# Substitutions in a minibinder against a PduT-like protein

The target was the PduT-like ethanolamine utilization protein from Peptoniphilus.

Target sequence: MNKSFILIEFNQISKSYEILNNILLNYPVKIFLSKNICPGRILFILEGFDSDLISINIFCKDNHVNSDLVLNISKDIIKIINKNPSFKNFSSLFVLESKNSITAIKAADICNKYSNINLLKIQINLGLFGKGLFFAQGELSSTKQCSKLISKFFNENDIINTSIIERPTQELLKII

Starting binder: NDESLKTITKVISEQFARLQKELEFVLEVQPGSPNAEEPIEEILRQFAIVAEVGPREMRKYIRRRRRRRRHH

Folding the sequences together gives this model.
């Protein structure tokens, strides 16, 4: 079954309910997540069939709404948003900081698909600027592969920084 | 200048470019691997869906535009 997600970010919360209701009336989608991010912004994640979500993306863009479509995203990615990490025994830590929350979610998905990592955390409520953070563990080759994937799939302007931390201390891991 | 038609074309074009990049990556890393078939088939399925949605949305736009002309 082809289920995908569209991420829609509004900077006018009152208008967001009007547009979302229009979407729900016209498309058989479900609200997967509704979350206030930084002051004055709201993020919706809608789940639906690929064809409906592409149509919604077109509708959003035509109405000047910031939207991004993530086809075939793993449910594991969505489930770890703003959740406490479950650590495994790996030698390296990968950290990505992005200018917006959608980029962090997409980065986690690409890295999870194409590198052998343990997903730790996606954090999208870092205050007023709407930044995103993504944390993962892996062996050094796997975390290096994540860095390579980010360079290949993402615009430099959407990424603030990536870091690979070899042999992270237990004190560091406790504060993630 | 028609914003709706331009928007449809832009969104569809961006989806194709994203799928092409992902396909190229899968082909580079896993050429000939039996385990590569599942990701490739999913990407191709997504190409087909994007290719269907574009004309469908354009036809909707054309119908809306024709209705507006009748009311003038």
């Amino acid at each position: 079954m082809n289920k995908s997600f569209i991420l829609i970010e509004f900077n006018q919360i009152s208008k967001s309910y009007e547009i979302l209701n229009n979407i729900l009336l016209n498309y058989p989608v479900k609200i997967f997540l509704s979350k206030n991010i930084c002051p004055g912004r709201i993020l919706f994640i809608l789940e639906g069939f690929d064809s409906d979500l592409i149509s919604i993306n077109i509708f959003c863009k035509d109405n000047h709404v910031n939207s991004d479509l993530v086809l075939n995203i793993s449910k594991d990615i969505i489930k770890i948003i703003n959740k406490n990490p479950s650590f495994k025994n790996f030698s390296s830590l990968f950290v990505l900081e992005s200018k917006n929350s959608i980029t962090a979610i997409k980065a986690a998905d690409i890295c999870n698909k194409y590198s052998n990592i343990n997903l730790l955390k996606i954090q999208i409520n870092l205050g007023l600027f709407g930044k995103g953070l993504f944390f993962a563990q892996g062996e050094l080759s796997s975390t290096k592969q994540c860095s390579k994937l980010i360079s290949k799939f993402f615009n430099e302007n959407d990424i603030i920084n990536t870091s690979i931390i070899e042999r992270p201390t237990q004190e560091l891991l406790k504060i993630i | 200048n028609d914003e709706s038609l331009k928007t449809i074309t832009k969104v569809i074009s961006e989806q194709f470019a994203r799928l092409q990049k992902e396909l190229e990556f899968v082909l580079e890393v896993q050429p000939g691997s039996p385990n590569a078939e599942e990701p490739i088939e999913e990407i191709l399925r997504q190409f087909a869906i994007v290719a269907e949605v574009g004309p469908r949305e354009m036809r909707k736009y054309i119908r809306r535009r024709r209705r507006r002309r009748r009311h003038h």

All structures and binding outcomes here are computer predictions, not measurements.

## 1. Position 12

The first candidate changed isoleucine 12 to phenylalanine in the binder's first helix, where Ile12 only grazed target Ile54. Following this substitution, predicted binding was reduced, so the starting design remained the baseline. The complex could not be modelled reliably; perhaps the ring was too bulky.

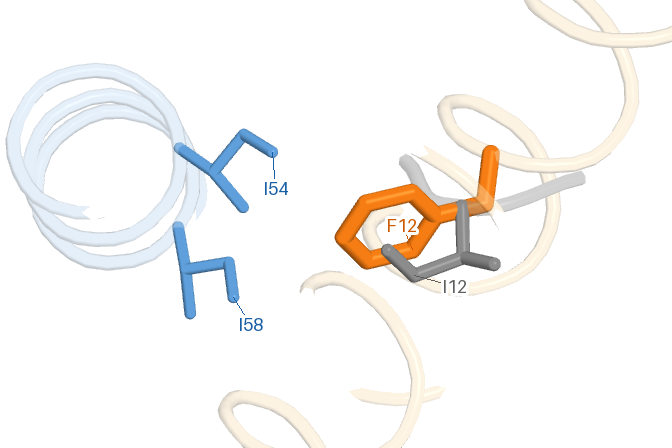
Isoleucine 12 to phenylalanine near target Ile54 and Ile58, with the old side chain gray, the new one orange and target residues blue. Dashes in these pictures mark polar contacts in a single prediction; the text follows the consensus of the predictions, so the two can differ.

## 2. Position 8

Binder Ile8, a turn earlier, rested against target Ile58. Changing isoleucine 8 to phenylalanine was expected to lower affinity and was not kept. No dependable binding arrangement emerged, possibly because a rigid ring fitted poorly against Ile58.

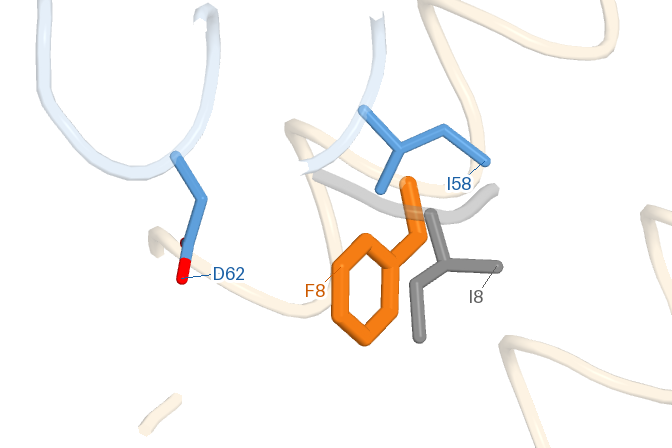
Isoleucine 8 to phenylalanine, with target Ile58 and Asp62.

## 3. Positions 18, 45 and 57

This candidate combined arginine 18 to lysine, arginine 45 to isoleucine and glutamate 57 to aspartate. Arg18 formed a salt bridge with target Asp68 but lay near the like-charged Lys106. In the second helix, Arg45 brushed target Asn2, while Glu57 hydrogen-bonded to Ser55 and lay against it and Ile58.

The target was predicted to be bound far worse than by the baseline, which stood. The binder's placement was uncertain, and no single substitution could be blamed.

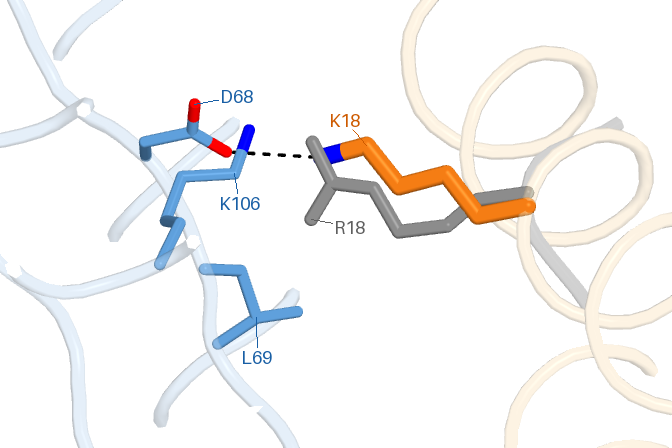
Arginine 18 to lysine, with target Asp68, Leu69 and Lys106.

## 4. Position 18

Next came arginine 18 to phenylalanine, replacing the charge near target Asp68 and Lys106. This variant's modelled binding was stronger, and it became the baseline.

Phe18 packed against target Lys106, Ile110 and Phe153, and binder Phe25 gained contact with Gln145. Covering a hydrophobic patch and removing repulsion from Lys106 probably outweighed the lost salt bridge.

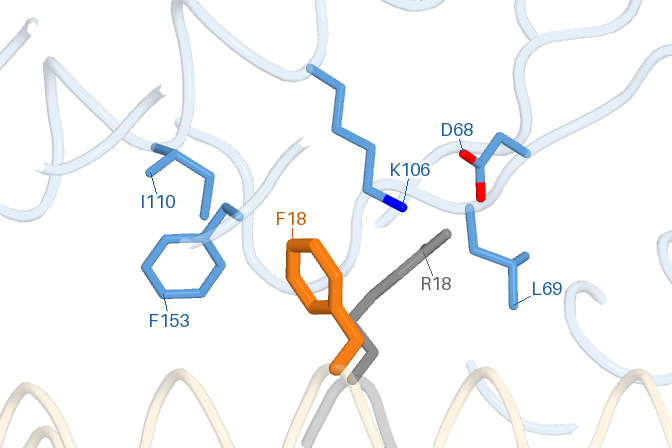
Arginine 18 to phenylalanine, with target Asp68, Lys106, Ile110 and Phe153.

## 5. Position 7

Binder Thr7, in the first helix, sat against target Lys61 and Asp62. The threonine 7 to phenylalanine variant was predicted to bind much less tightly and was dropped.

The ring scarcely reached Lys61. Binder Glu22 gained a salt bridge to target Lys113, but Val11 lost target Asn57 and Arg56 lost its hydrogen bond to the Ser51 backbone. A large hydrophobic group at this charged spot may have shifted the binder.

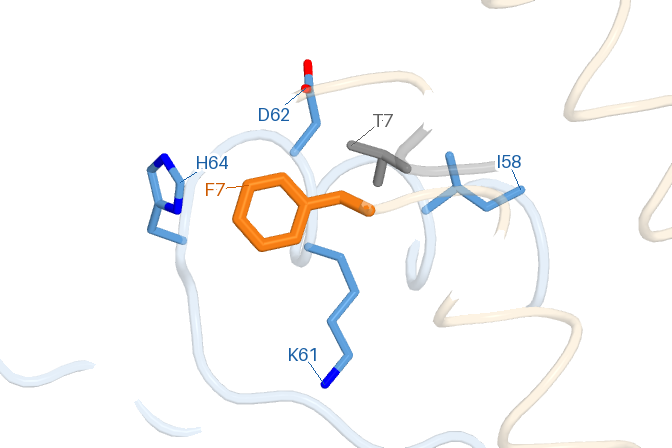
Threonine 7 to phenylalanine, with target Lys61 and Asp62.

## 6. Positions 3, 7 and 46

This candidate carried glutamate 3 to lysine, threonine 7 to lysine and glutamine 46 to tyrosine. Glu3 skimmed target Asp62, Thr7 met Lys61 and Asp62, and Gln46, in the second helix, leaned on Leu71.

Against the baseline, it ranked far lower for predicted binding and was discarded. The modelled complex was too uncertain to reveal contacts, and the substitutions' effects could not be separated.

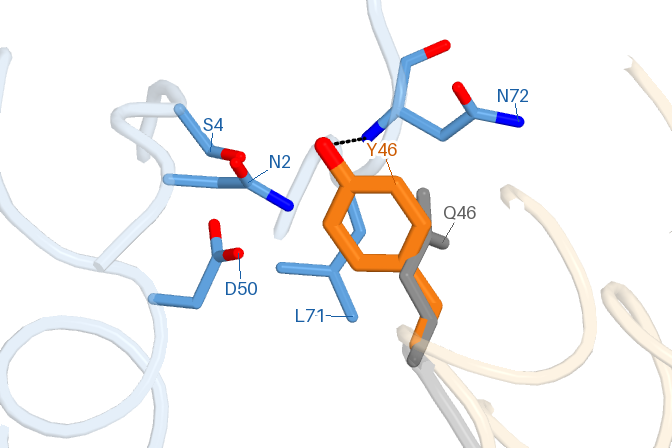
Glutamine 46 to tyrosine, with target Asp50, Leu71 and Asn72.

## 7. Position 39

Binder Pro39, early in the second helix, made no lasting target contact. Following the change of proline 39 to histidine, predicted binding was enhanced, giving a new baseline.

His39 hydrogen-bonded to the backbone of target Lys113 and packed against Lys113 and Tyr114. Binder Glu24 gained a salt bridge to target Lys152, while Val11 lost Asn57. Histidine likely helped by offering both reach and a hydrogen-bond donor, which proline lacks.

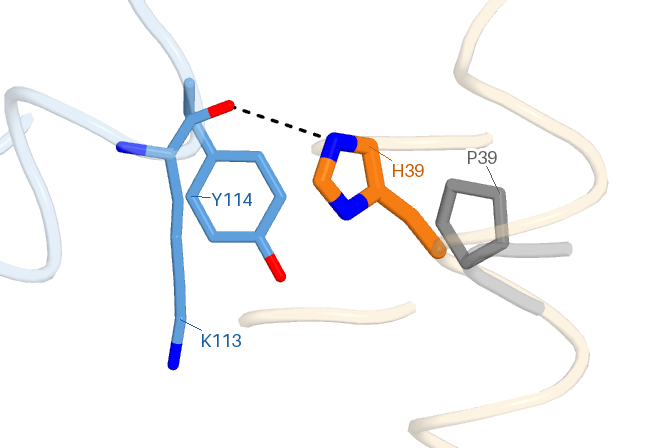
Proline 39 to histidine, with target Lys113 and Tyr114.

## 8. Position 21

Binder Lys21, in the first helix, hydrogen-bonded to the backbone of target Lys152 and lay on Phe153. Changing lysine 21 to methionine was expected to leave affinity about the same, so the baseline kept lysine.

Met21 still covered Phe153, but the hydrogen bond and binder Glu24's salt bridge disappeared. Nonpolar packing apparently sufficed here.

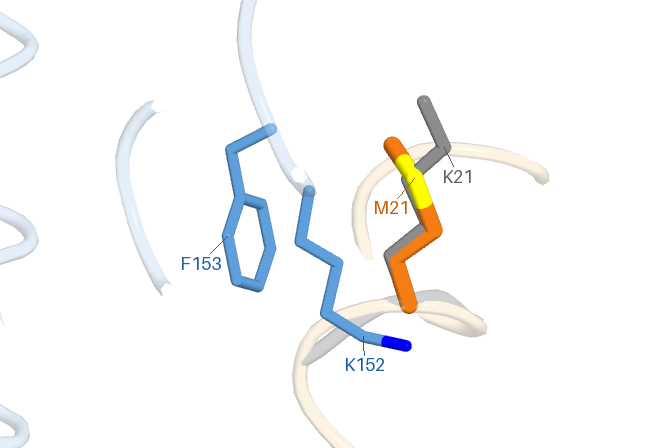
Lysine 21 to methionine, with target Lys152 and Phe153.

## 9. Positions 25, 45 and 49

This candidate joined phenylalanine 25 to leucine, arginine 45 to valine and isoleucine 49 to arginine. Phe25, in the first helix, packed against target Tyr114, Gln145, Leu149 and Lys152. Arg45 by now paired with target Asp50, and Ile49 touched Asp50 and Ser51.

In the prediction, the target was bound far worse than by the baseline, and none of these was kept. Leu25 held target Tyr114 and Leu149 and reached Phe153, but lost Gln145 and Lys152. Val45 made no stable contact, while Arg49 took over the Asp50 salt bridge. Reduced packing may have contributed, but no substitution was isolated.

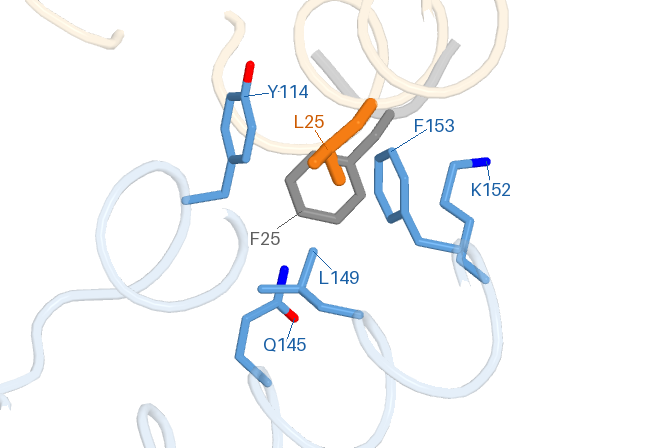
Phenylalanine 25 to leucine, with target Tyr114, Gln145, Leu149, Lys152 and Phe153.

## 10. Position 46

Next was glutamine 46 to histidine, where the binder leaned on target Leu71. This variant's computed binding was much weaker, and the baseline stayed.

His46 kept Leu71, touched Asn72 and hydrogen-bonded to Asp50, while binder Lys21 lost its backbone hydrogen bond. These contacts did not explain so large a drop.

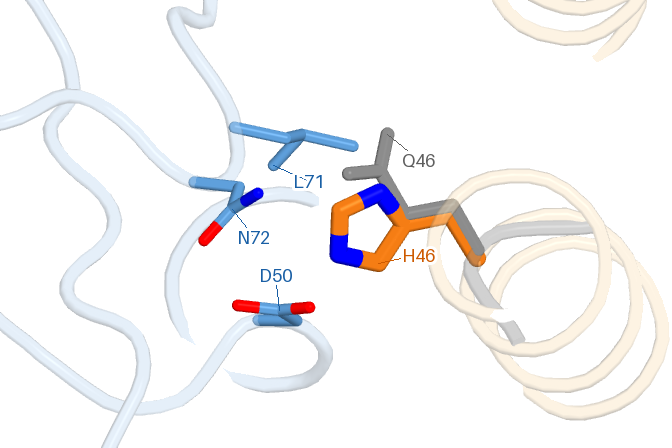
Glutamine 46 to histidine, with target Asp50, Leu71 and Asn72.

## 11. Positions 7, 21 and 22

This candidate combined threonine 7 to serine, lysine 21 to leucine and glutamate 22 to glutamine. Thr7 met target Lys61 and Asp62, and Lys21 engaged Lys152 and Phe153. Glu22 hydrogen-bonded to target Tyr114 and packed against it and Phe153.

The variant was predicted to bind about as tightly as the baseline and was not adopted. Ser7 added a hydrogen bond to the target's Asp62 backbone, Leu21 retained only Phe153, and Gln22 added Ile110. Binder Glu24 lost its salt bridge. Gains and losses may have cancelled.

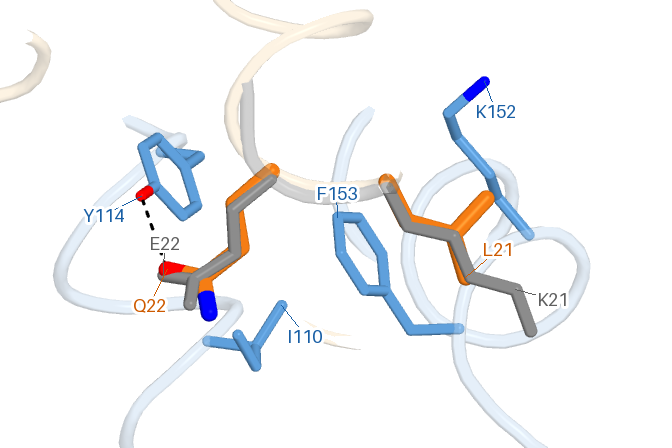
Glutamate 22 to glutamine and lysine 21 to leucine, with target Ile110, Tyr114, Lys152 and Phe153.

## 12. Position 24

Binder Glu24, in the first helix, formed a salt bridge with target Lys152. The glutamate 24 to tyrosine variant ranked below the baseline for predicted binding and was set aside.

Tyr24 found no steady partner, and binder Lys21 lost its hydrogen bond to Lys152. Both interactions had vanished in candidates 8 and 11 without evident cost, so their loss alone did not explain the result.

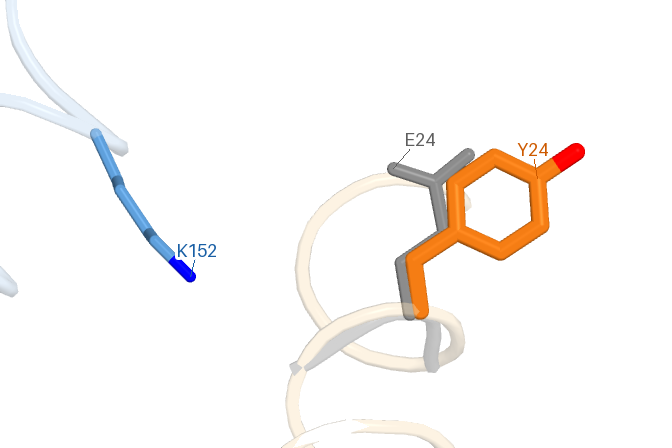
Glutamate 24 to tyrosine, with target Lys152.

## 13. Position 25

Binder Phe25 spanned target Tyr114, Gln145, Leu149 and Lys152. Following the change of phenylalanine 25 to serine, modelled binding was reduced, so phenylalanine stayed.

Ser25 touched only Tyr114, and binder His39 lost its hydrogen bond and its Tyr114 contact. New packing by binder Lys21 and Val29 apparently could not replace the broad hydrophobic ring.

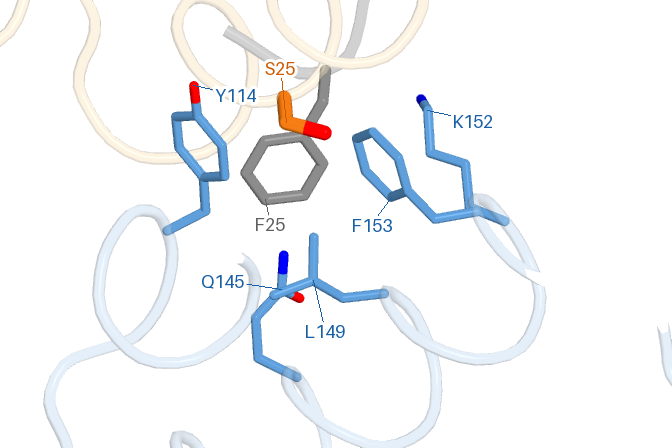
Phenylalanine 25 to serine, with target Tyr114, Gln145, Leu149, Lys152 and Phe153.

## 14. Position 57

Binder Glu57 hydrogen-bonded to target Ser55 and packed against Ser55 and Ile58. Changing glutamate 57 to methionine was expected to lower affinity sharply and was rejected.

Met57 preserved the packing but lost the hydrogen bond, suggesting that a well-placed polar group mattered here. That would also fit candidate 3, whose aspartate had a shorter reach.

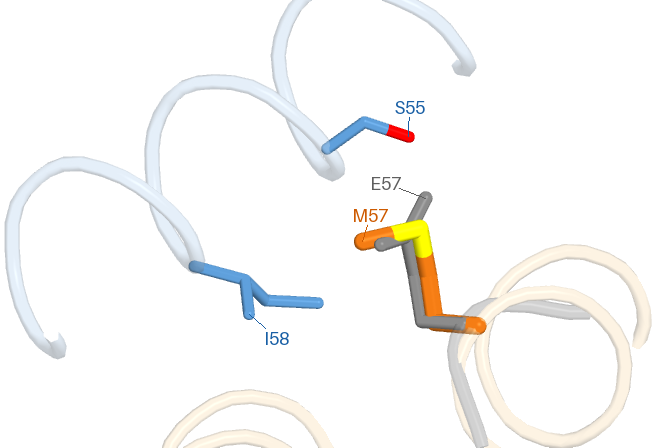
Glutamate 57 to methionine, with target Ser55 and Ile58.

## 15. Positions 4, 22 and 69

This candidate carried serine 4 to leucine, glutamate 22 to glutamine and arginine 69 to alanine. Ser4 hydrogen-bonded to target Asp62, Glu22 engaged Tyr114 and Phe153, and Arg69, late in the second helix, had no consistent target contact.

The target was predicted to be bound better than by the baseline, and all three were kept. Leu4 packed against target Asp62, Gln22 kept glutamate's contacts and added Ile110, and Ala69 stayed clear. Binder Glu42 gained a hydrogen bond to target Asn72. Extra packing may have helped, but credit could not be assigned, and Gln22 had also appeared in the neutral candidate 11.

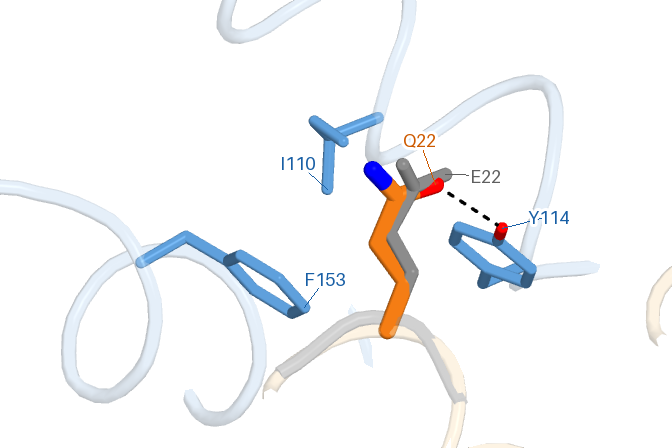
Glutamate 22 to glutamine, with target Ile110, Tyr114 and Phe153.

## The final design and what the target favored

Candidate 15 was the best overall, with a confidently modelled interface and far better predicted binding than the start. It carried Leu4, Phe18, Gln22, His39 and Ala69.

Final binder: NDELLKTITKVISEQFAFLQKQLEFVLEVQPGSPNAEEHIEEILRQFAIVAEVGPREMRKYIRRRRRRARHH

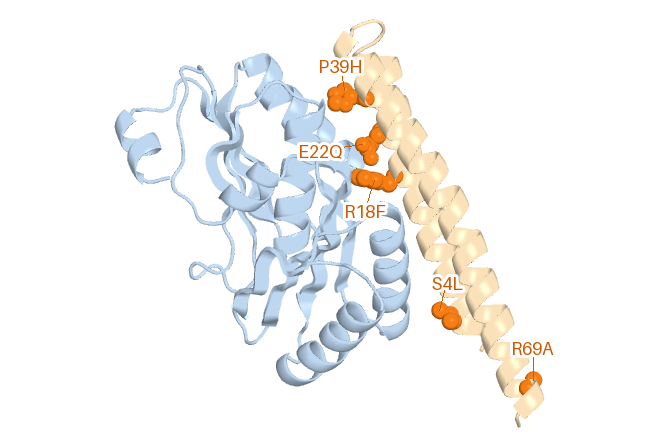
The final complex, with the target pale blue, the binder pale orange and side chains that differ from the start as orange spheres.

The predictions favored aromatic side chains at binder positions 18 and 25, covering the target surface around Ile110, Tyr114, Leu149 and Phe153. They also favored histidine at 39, hydrogen-bonding to the target's Lys113 backbone, and glutamate at 57, reaching Ser55. Glutamate or glutamine at 22 bonded to target Tyr114, while position 21 accepted different side chains that lay on Phe153.

Elsewhere, they favored isoleucine at binder positions 8 and 12, a small polar residue at 7, glutamate at 24 and glutamine at 46. The changes to avoid were rings at those positions, a small residue at 25 and loss of the polar group at 57.